The target is a nucleotidyltransferase domain-containing protein from Chitinophagaceae.

Target sequence: MTTQQTQILSQIKQSILAIDNNADVLLFGSRARGDFKEDSDWDILVLTENLVDNNLKRNISDNLFYLELDNAIAISTVIVNKKNWADNFKGYPLFFEVKKDGFYI

Starting minibinder: MKRFREKLERIKSELPSKEAYKKFREYAGKVFEKYSYYMTDDNREDVKIKIVEEGFEEWLKENQ

Folding the sequences together gives this model.
Amino acid sequence: MTTQQTQILSQIKQSILAIDNNADVLLFGSRARGDFKEDSDWDILVLTENLVDNNLKRNISDNLFYLELDNAIAISTVIVNKKNWADNFKGYPLFFEVKKDGFYI
Amino acid sequence: MKRFREKLERIKSELPSKEAYKKFREYAGKVFEKYSYYMTDDNREDVKIKIVEEGFEEWLKENQ
């Protein structure tokens, strides 16, 4: 991973933790695998201890939008409650992809 | 999101200073808050393009 990629990931993590201090934040998708193109999205999974409601989603997306502007990037987020992720996502392609290639940032 | 990135880069190239970018950034953020409720997977790129276009138009109005 380049210095610029590491700096962007740190900023993404800090922007999310400012809203949801206890969240787990993972990178997945092409940028986690290393087969991304320059215009590939930054695919981010947010695992929260909280109820996933519209306020949480909005607050996180508002903070991330400023990073998109500053860095000319596109960030795609999936926000899931930690227990719901563990209990109900194990049969889905996303869960497999994150377990295979994803990592905590 | 190629179209969004291209539009954003063009807008940033038209802003004359870091101070102008900071004001544009504030305007775009407020516009984002207004439209984020309407954003879907199918329209996300188009809505973000509209947001940055409106943020830039607000900057132009305030700095003509």
């Amino acid at each position: 991973m380049t210095t610029q990629q590491t700096q962007i990931l740190s900023q993404i993590k800090q922007s999310i933790l400012a809203i949801d201090n206890n969240a787990d934040v993972l990178l997945f998708g092409s940028r986690a695998r290393g087969d991304f193109k320059e215009d590939s999205d930054w695919d981010i999974l947010v695992l929260t201890e909280n109820l996933v409601d519209n306020n949480l989603k909005r607050n996180i997306s508002d903070n991330l939008f400023y990073l998109e502007l500053d860095n000319a990037i596109a960030i795609s987020t999936v926000i899931v409650n930690k227990k719901n992720w563990a209990d109900n996502f194990k049969g889905y392609p996303l869960f497999f992809e994150v377990k295979k290639d994803g990592f905590y940032i | 999101m190629k179209r969004f990135r291209e539009k954003l880069e063009r807008i940033k190239s038209e802003l004359p200073s870091k101070e102008a970018y900071k004001k544009f950034r504030e305007y775009a953020g407020k516009v984002f808050e207004k439209y984020s409720y309407y954003m879907t997977d199918d329209n996300r790129e188009d809505v973000k393009i509209k947001i940055v276009e409106e943020g830039f138009e607000e900057w132009l109005k305030e700095n003509q």

All structures here were modeled, so every effect on binding is a prediction rather than a measurement.

The first variant combined the binder substitutions E9K, K18E and F32Y, and it ranked higher than the starting design. K9 kept its predecessor's packing on target A72 and added a salt bridge to target E38. In helix 2, Y32 still lay against target D62 and F65, while its new hydroxyl hydrogen-bonded to S61. Binder E18 made no steady contact. Either new polar interaction may have helped, and the variant became the current lead.

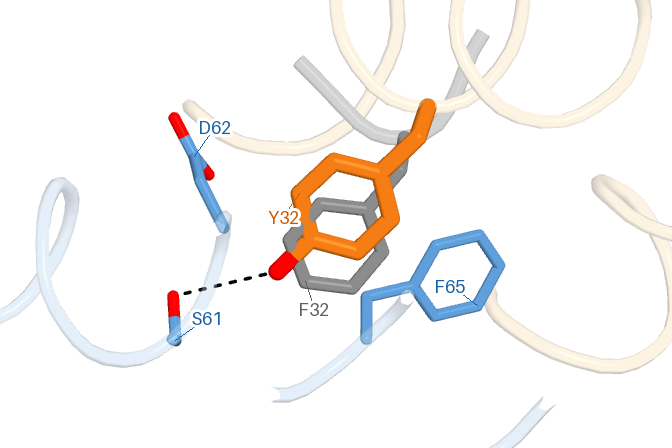
F32Y beside target S61, D62 and F65, with the old side chain in gray, the new one in orange and target residues in blue. These views use one predicted model apiece and draw its polar contacts as dashes; some don't hold up in repeat predictions, and the text doesn't count them.

K2Q, L8Y and Y37K together ranked far lower, and no reliable pose emerged. In the lead, binder L8 sat against target L69 and A72, and binder Y37 against target R58. Tyrosine may have been too bulky for the leucine's place, and lysine could have repelled the arginine.

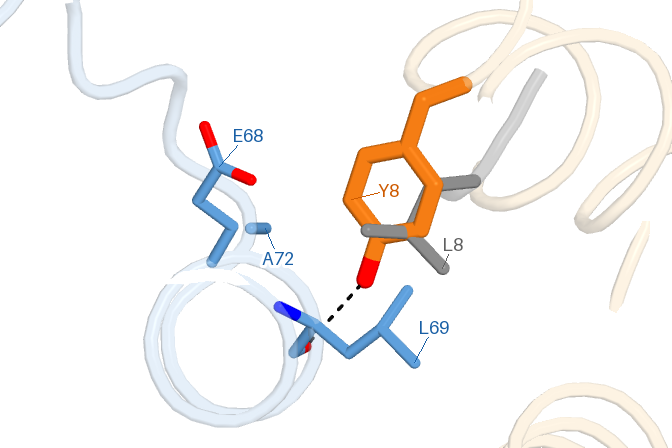
L8Y with target E68, L69 and A72.

The combination of R5K, A28R and K48R was predicted to be highly damaging. In helix 1, K5 lost the arginine's hydrogen bonds to the backbone of target E38 and A72. Binder R28 reached target S61 and D62, and R48 kept the salt bridge to target E68, but the pose shifted. Binder K12 and Y21 both let go of the target L69 backbone, so the new contacts came at the expense of old ones.

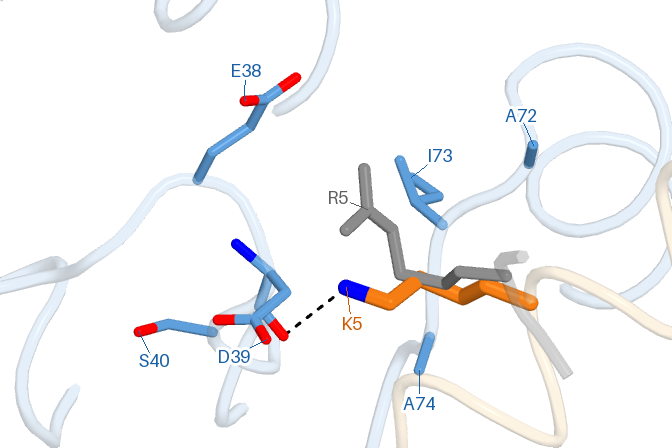
R5K with target E38, D39, S40 and A72 to A74.

With E6K, S36R, I49V and V52L, the design ranked higher and became the current lead. Binder S36 had only grazed the target, whereas the longer, positive R36 formed a salt bridge with target D62, despite lying near target R58. Binder Y32 also gained hydrogen bonds to D62. The other substitutions made little or no contact, which suggests that R36 contributed, though it was not tested alone.

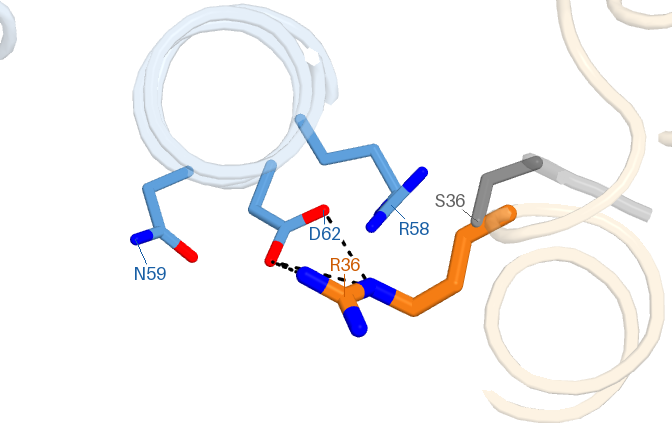
S36R with target R58, N59 and D62.

A variant carrying F4Y, L8V, Y21G and A28E ranked far lower and could not be placed with confidence. Binder F4 had rested on target F65 and E68, while L8 and Y21 both touched target L69. Shrinking those two probably removed support around that leucine, and glycine may also have weakened helix 2.

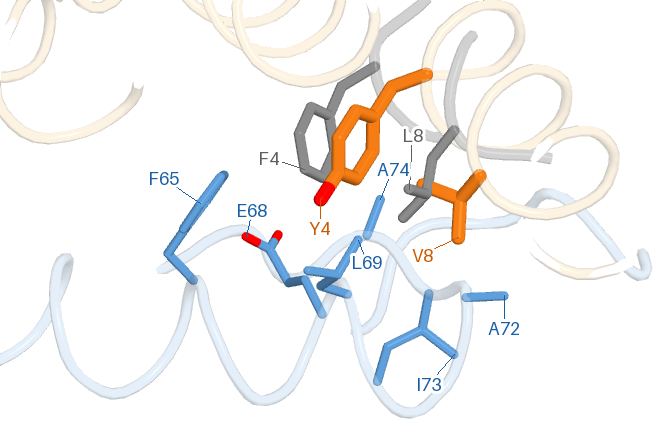
F4Y and L8V with target F65, E68, L69 and A72 to A74.

M1Y, E33I and Y37F were predicted to be very damaging as a set. Binder Y1 kept a backbone hydrogen bond to target D41 and added packing on I75 and S76. Binder F37 still leaned on target R58, and I33 gave up only a faint touch on target Y66. These contacts did not explain the drop.

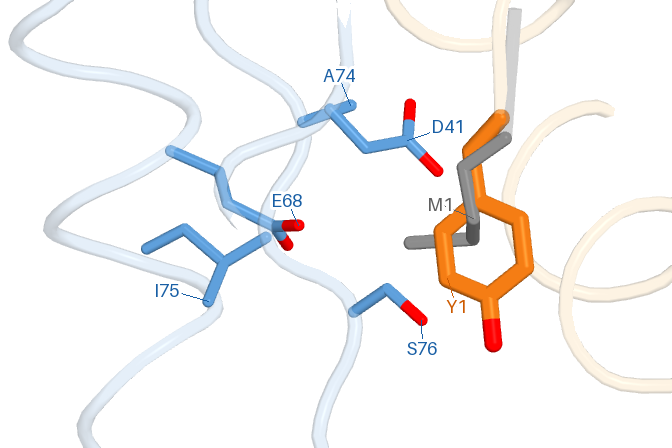
M1Y with target D41, E68, A74, I75 and S76.

Introducing Y32H, Y37R and L52M ranked the design lower. Binder H32 hydrogen-bonded to target D62 and Y66 but lacked the tyrosine's bonds to S61 and the D62 backbone. Binder R37 hardly met the like-charged target R58. Those losses may have outweighed the closer packing of M52 on target L69.

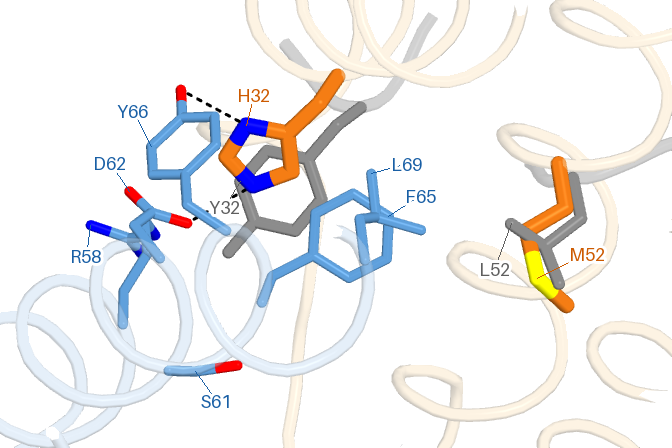
Y32H and L52M with target R58, S61, D62, F65, Y66 and L69.

P16V, R36S, Y38L and W59Y were predicted to be damaging. Of these binder positions, only 36 touched the target, and returning it to serine removed the salt bridge to target D62. That was a plausible cause, although the other substitutions could have affected the binder's fold.

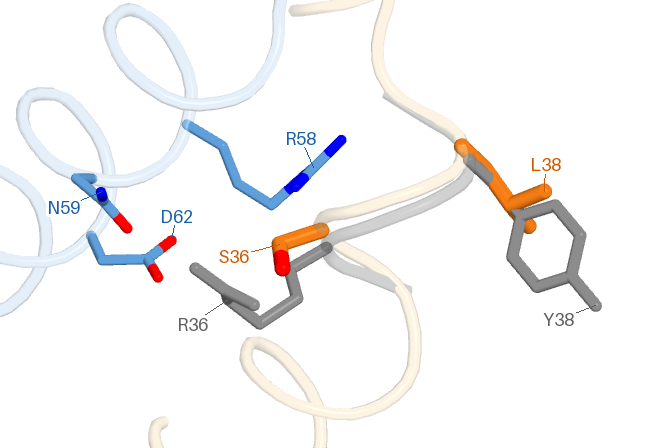
R36S and Y38L with target R58, N59 and D62.

The variant with F4D, R5M and K48A fell far below the current lead. Binder D4 and A48 lost their predecessors' contacts with target F65 and E68. M5 packed on target I73 and A74 but could not reproduce the arginine's salt bridge or hydrogen bond to target E38. Removing two positive charges and adding a negative one probably suited this acidic surface poorly.

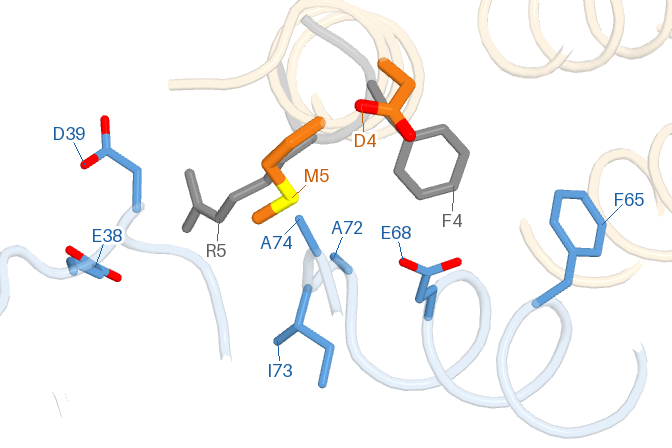
R5M and F4D with target E38, D39, F65, E68 and A72 to A74.

R25F, A28I and E33Q also ranked far lower. Binder F25 packed on target L69 and D70 but forfeited the arginine's salt bridge to D70. Binder I28 added contact with target F65 and L69, and Q33 changed little. Extra hydrophobic contact apparently did not make up for leaving the aspartate without its partner.

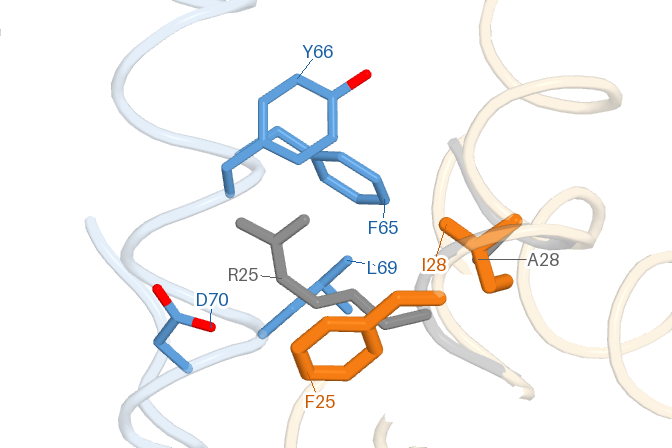
R25F and A28I with target F65, Y66, L69 and D70.

Three glutamates, introduced as K9E, R25E and L52E, were predicted to be severely damaging and left no dependable pose. Binder K9 and R25 had paired with target E38 and D70, so reversing their charges probably turned attraction into repulsion. The third glutamate replaced a leucine near the nonpolar target L69.

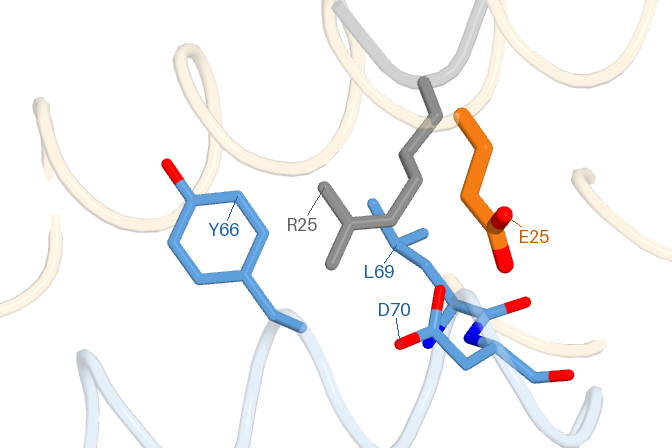
R25E laid onto the earlier design's pose, with target Y66, L69 and D70.

F4Y, R36E and Y37M ranked much lower. Binder Y4 hydrogen-bonded to target E68 but left F65, and M37 lost touch with target R58. Binder E36 formed a salt bridge with R58 while sitting close to the like-charged target D62, and Y32 lost its bond to the D62 backbone. Pairing with D62 may therefore be the better use of position 36.

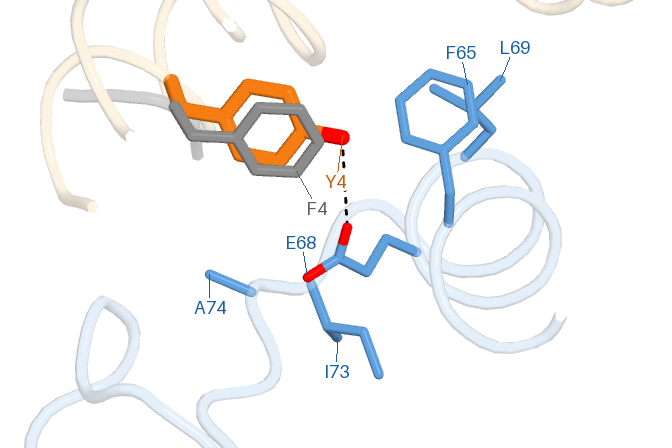
F4Y with target F65, E68, L69, I73 and A74.

Combining R5K, R25F and Y37D was predicted to be strongly damaging. Binder K5 bonded to the backbone of target E38 and D39, but it lost the E38 salt bridge and approached the positive target R31. F25 again gave up the pairing with target D70. A new salt bridge from binder D37 to target R58 did not rescue the variant.

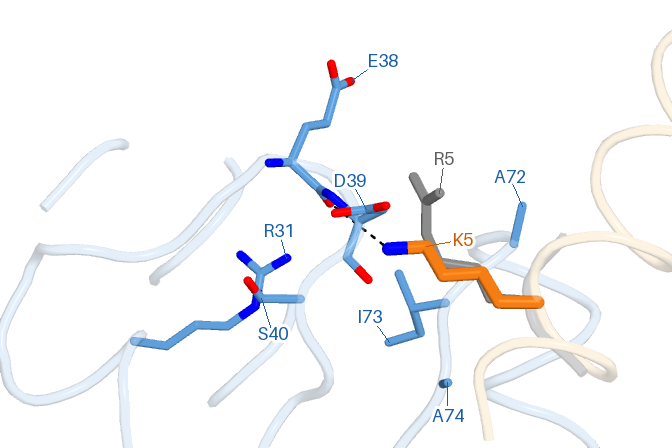
R5K with target R31, E38, D39, S40 and A72 to A74.

Y38E, V47I and L52Y were predicted to be advantageous, and this variant became the current lead. In helix 3, L52 had only brushed target L69, whereas the larger Y52 ring covered both F65 and L69, plausibly filling out that hydrophobic patch. Binder positions 38 and 47 made no steady contact. Elsewhere, binder F4 left target F65 and E68, while binder M1 and K2 engaged target D39 and D41, respectively.

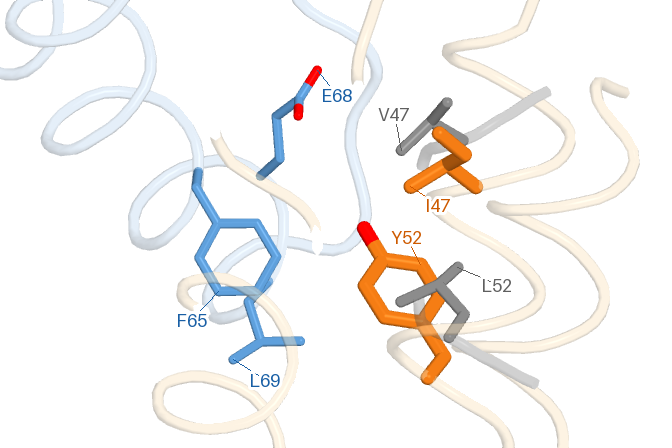
L52Y and V47I with target F65, E68 and L69.

With M1G, F4I, A28I and Y52N, the design ranked far lower. Binder G1 and I4 lost the contacts with target D39 and A74, respectively, and the small, polar N52 no longer reached target F65 or L69. Binder I28 touched both but seemed a poor replacement for the tyrosine's packing.

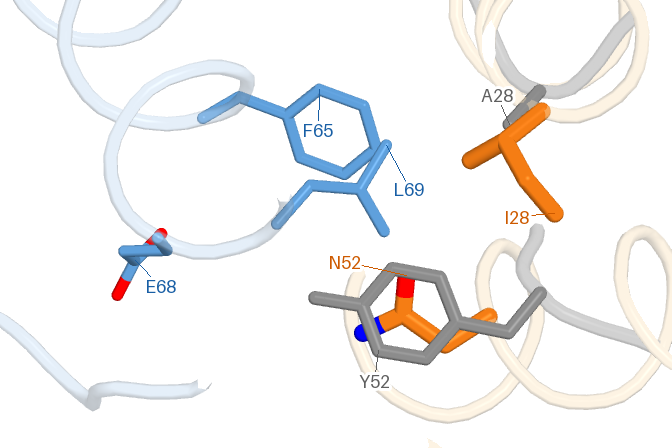
A28I and Y52N with target F65, E68 and L69.

The binder substitutions K6E, R36S, E38L and M39I were predicted to be very damaging. In the current lead, R36 had contacted target R58, N59 and D62, a reach that serine could not match. The other three positions stayed clear of the target, yet binder R5 and K9 both lost their salt bridges to target E38. Reduced positive charge may have contributed.

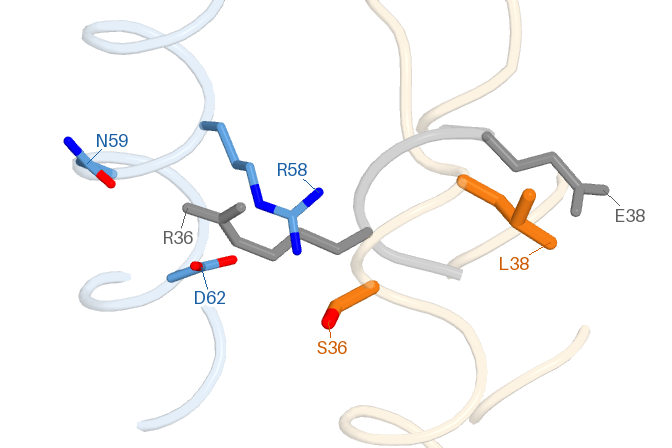
R36S and binder E38L with target R58, N59 and D62.

R5I, F24Q and A28Y ranked lower. Binder I5 packed on target A72 and I73, but its nonpolar side chain could supply neither the salt bridge to target E38 nor the hydrogen bonds to the D39 and A72 backbone. Binder Q24 lost contact with target L69. Y28 packed on target F65 and L69, though as before, enlarging position 28 did not come with an improvement.

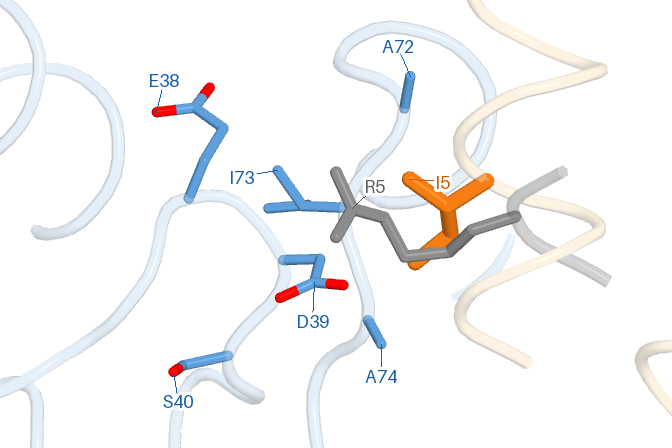
R5I with target E38, D39, S40 and A72 to A74.

F4I, K9W, Y32H and Y37E sent the design far lower in rank. Binder I4 and W9 made no steady contact, which cost the packing on target A74 and A72 and a salt bridge to target E38. Binder H32 again missed target S61 and the D62 backbone. Binder E37 paired with target R58, apparently too little compensation.

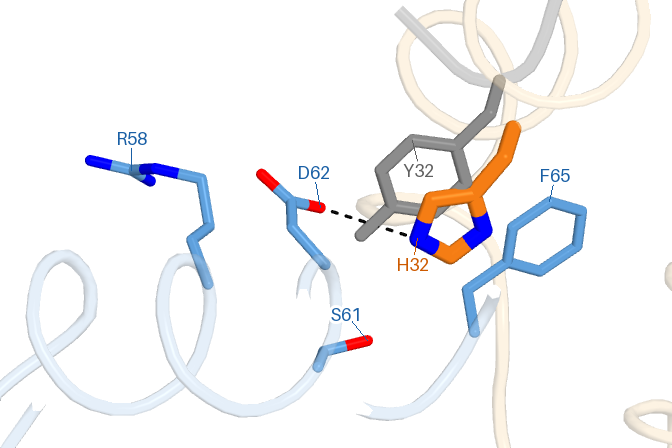
Y32H with target R58, S61, D62 and F65.

L8R, Y21E, Y37I and I51F were predicted to be highly damaging, with no credible pose. Binder R8 put a charge where leucine had met the nonpolar target L69 and A72, and E21 put an acid where tyrosine had hydrogen-bonded to target D70. Either could have been disruptive, as could altered packing on target R58 and F65 from the other two substitutions.

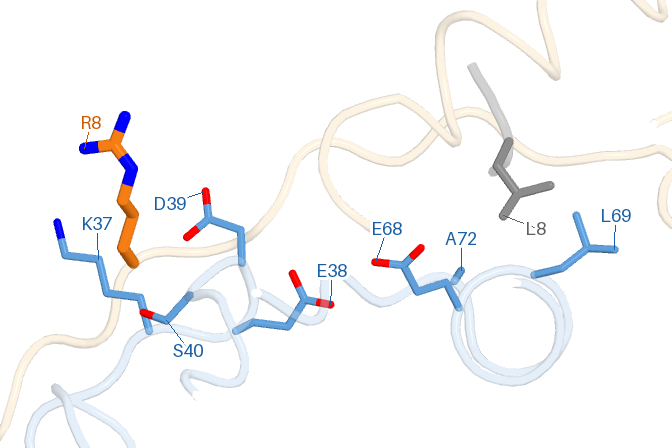
L8R laid onto the earlier design's pose, with target K37 to S40, E68, L69 and A72.

The best design overall carried E9K, K18E and F32Y, then E6K, S36R, I49V and V52L, and then Y38E, V47I and L52Y. It ranked far higher than the start, and its interface was predicted with confidence.

Final sequence: MKRFRKKLKRIKSELPSEEAYKKFREYAGKVYEKYRYEMTDDNREDIKVKIYEEGFEEWLKENQ

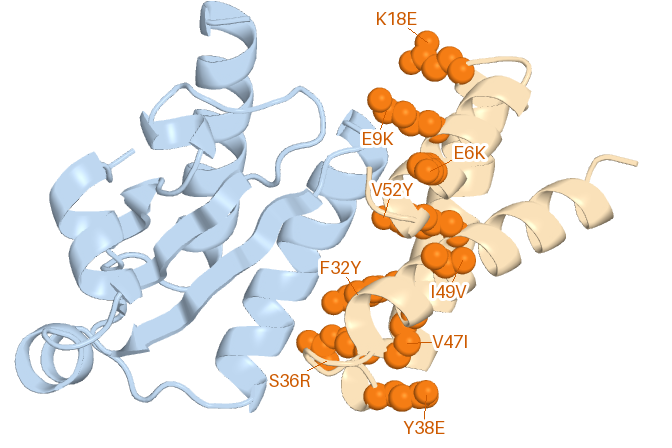
The final complex, with the target in pale blue, the binder in pale orange and side chains that differ from the start as orange spheres.

For this target, the predictions favor a hydrophobic center bordered by positive charges. Binder L8, F24, I51 and Y52 cover target F65, L69 and A72, with F4 against target A74. Around them, binder K2 pairs with target D41, R5 and K9 with target E38, R25 with D70, R36 with D62, and K48 with E68. Arginine appears preferable at position 5, where it also bonds to the target backbone. Tyrosines suit binder positions 21 and 32, hydrogen-bonding around target D70 and to target S61 and D62, respectively, and position 37, against target R58.

The predictions argue against removing or reversing those positive charges, replacing binder F4, L8 or Y37, enlarging A28, or putting a small polar or acidic side chain at position 52. Because substitutions always came in groups, each of these preferences is an inference, firmest where several variants agreed.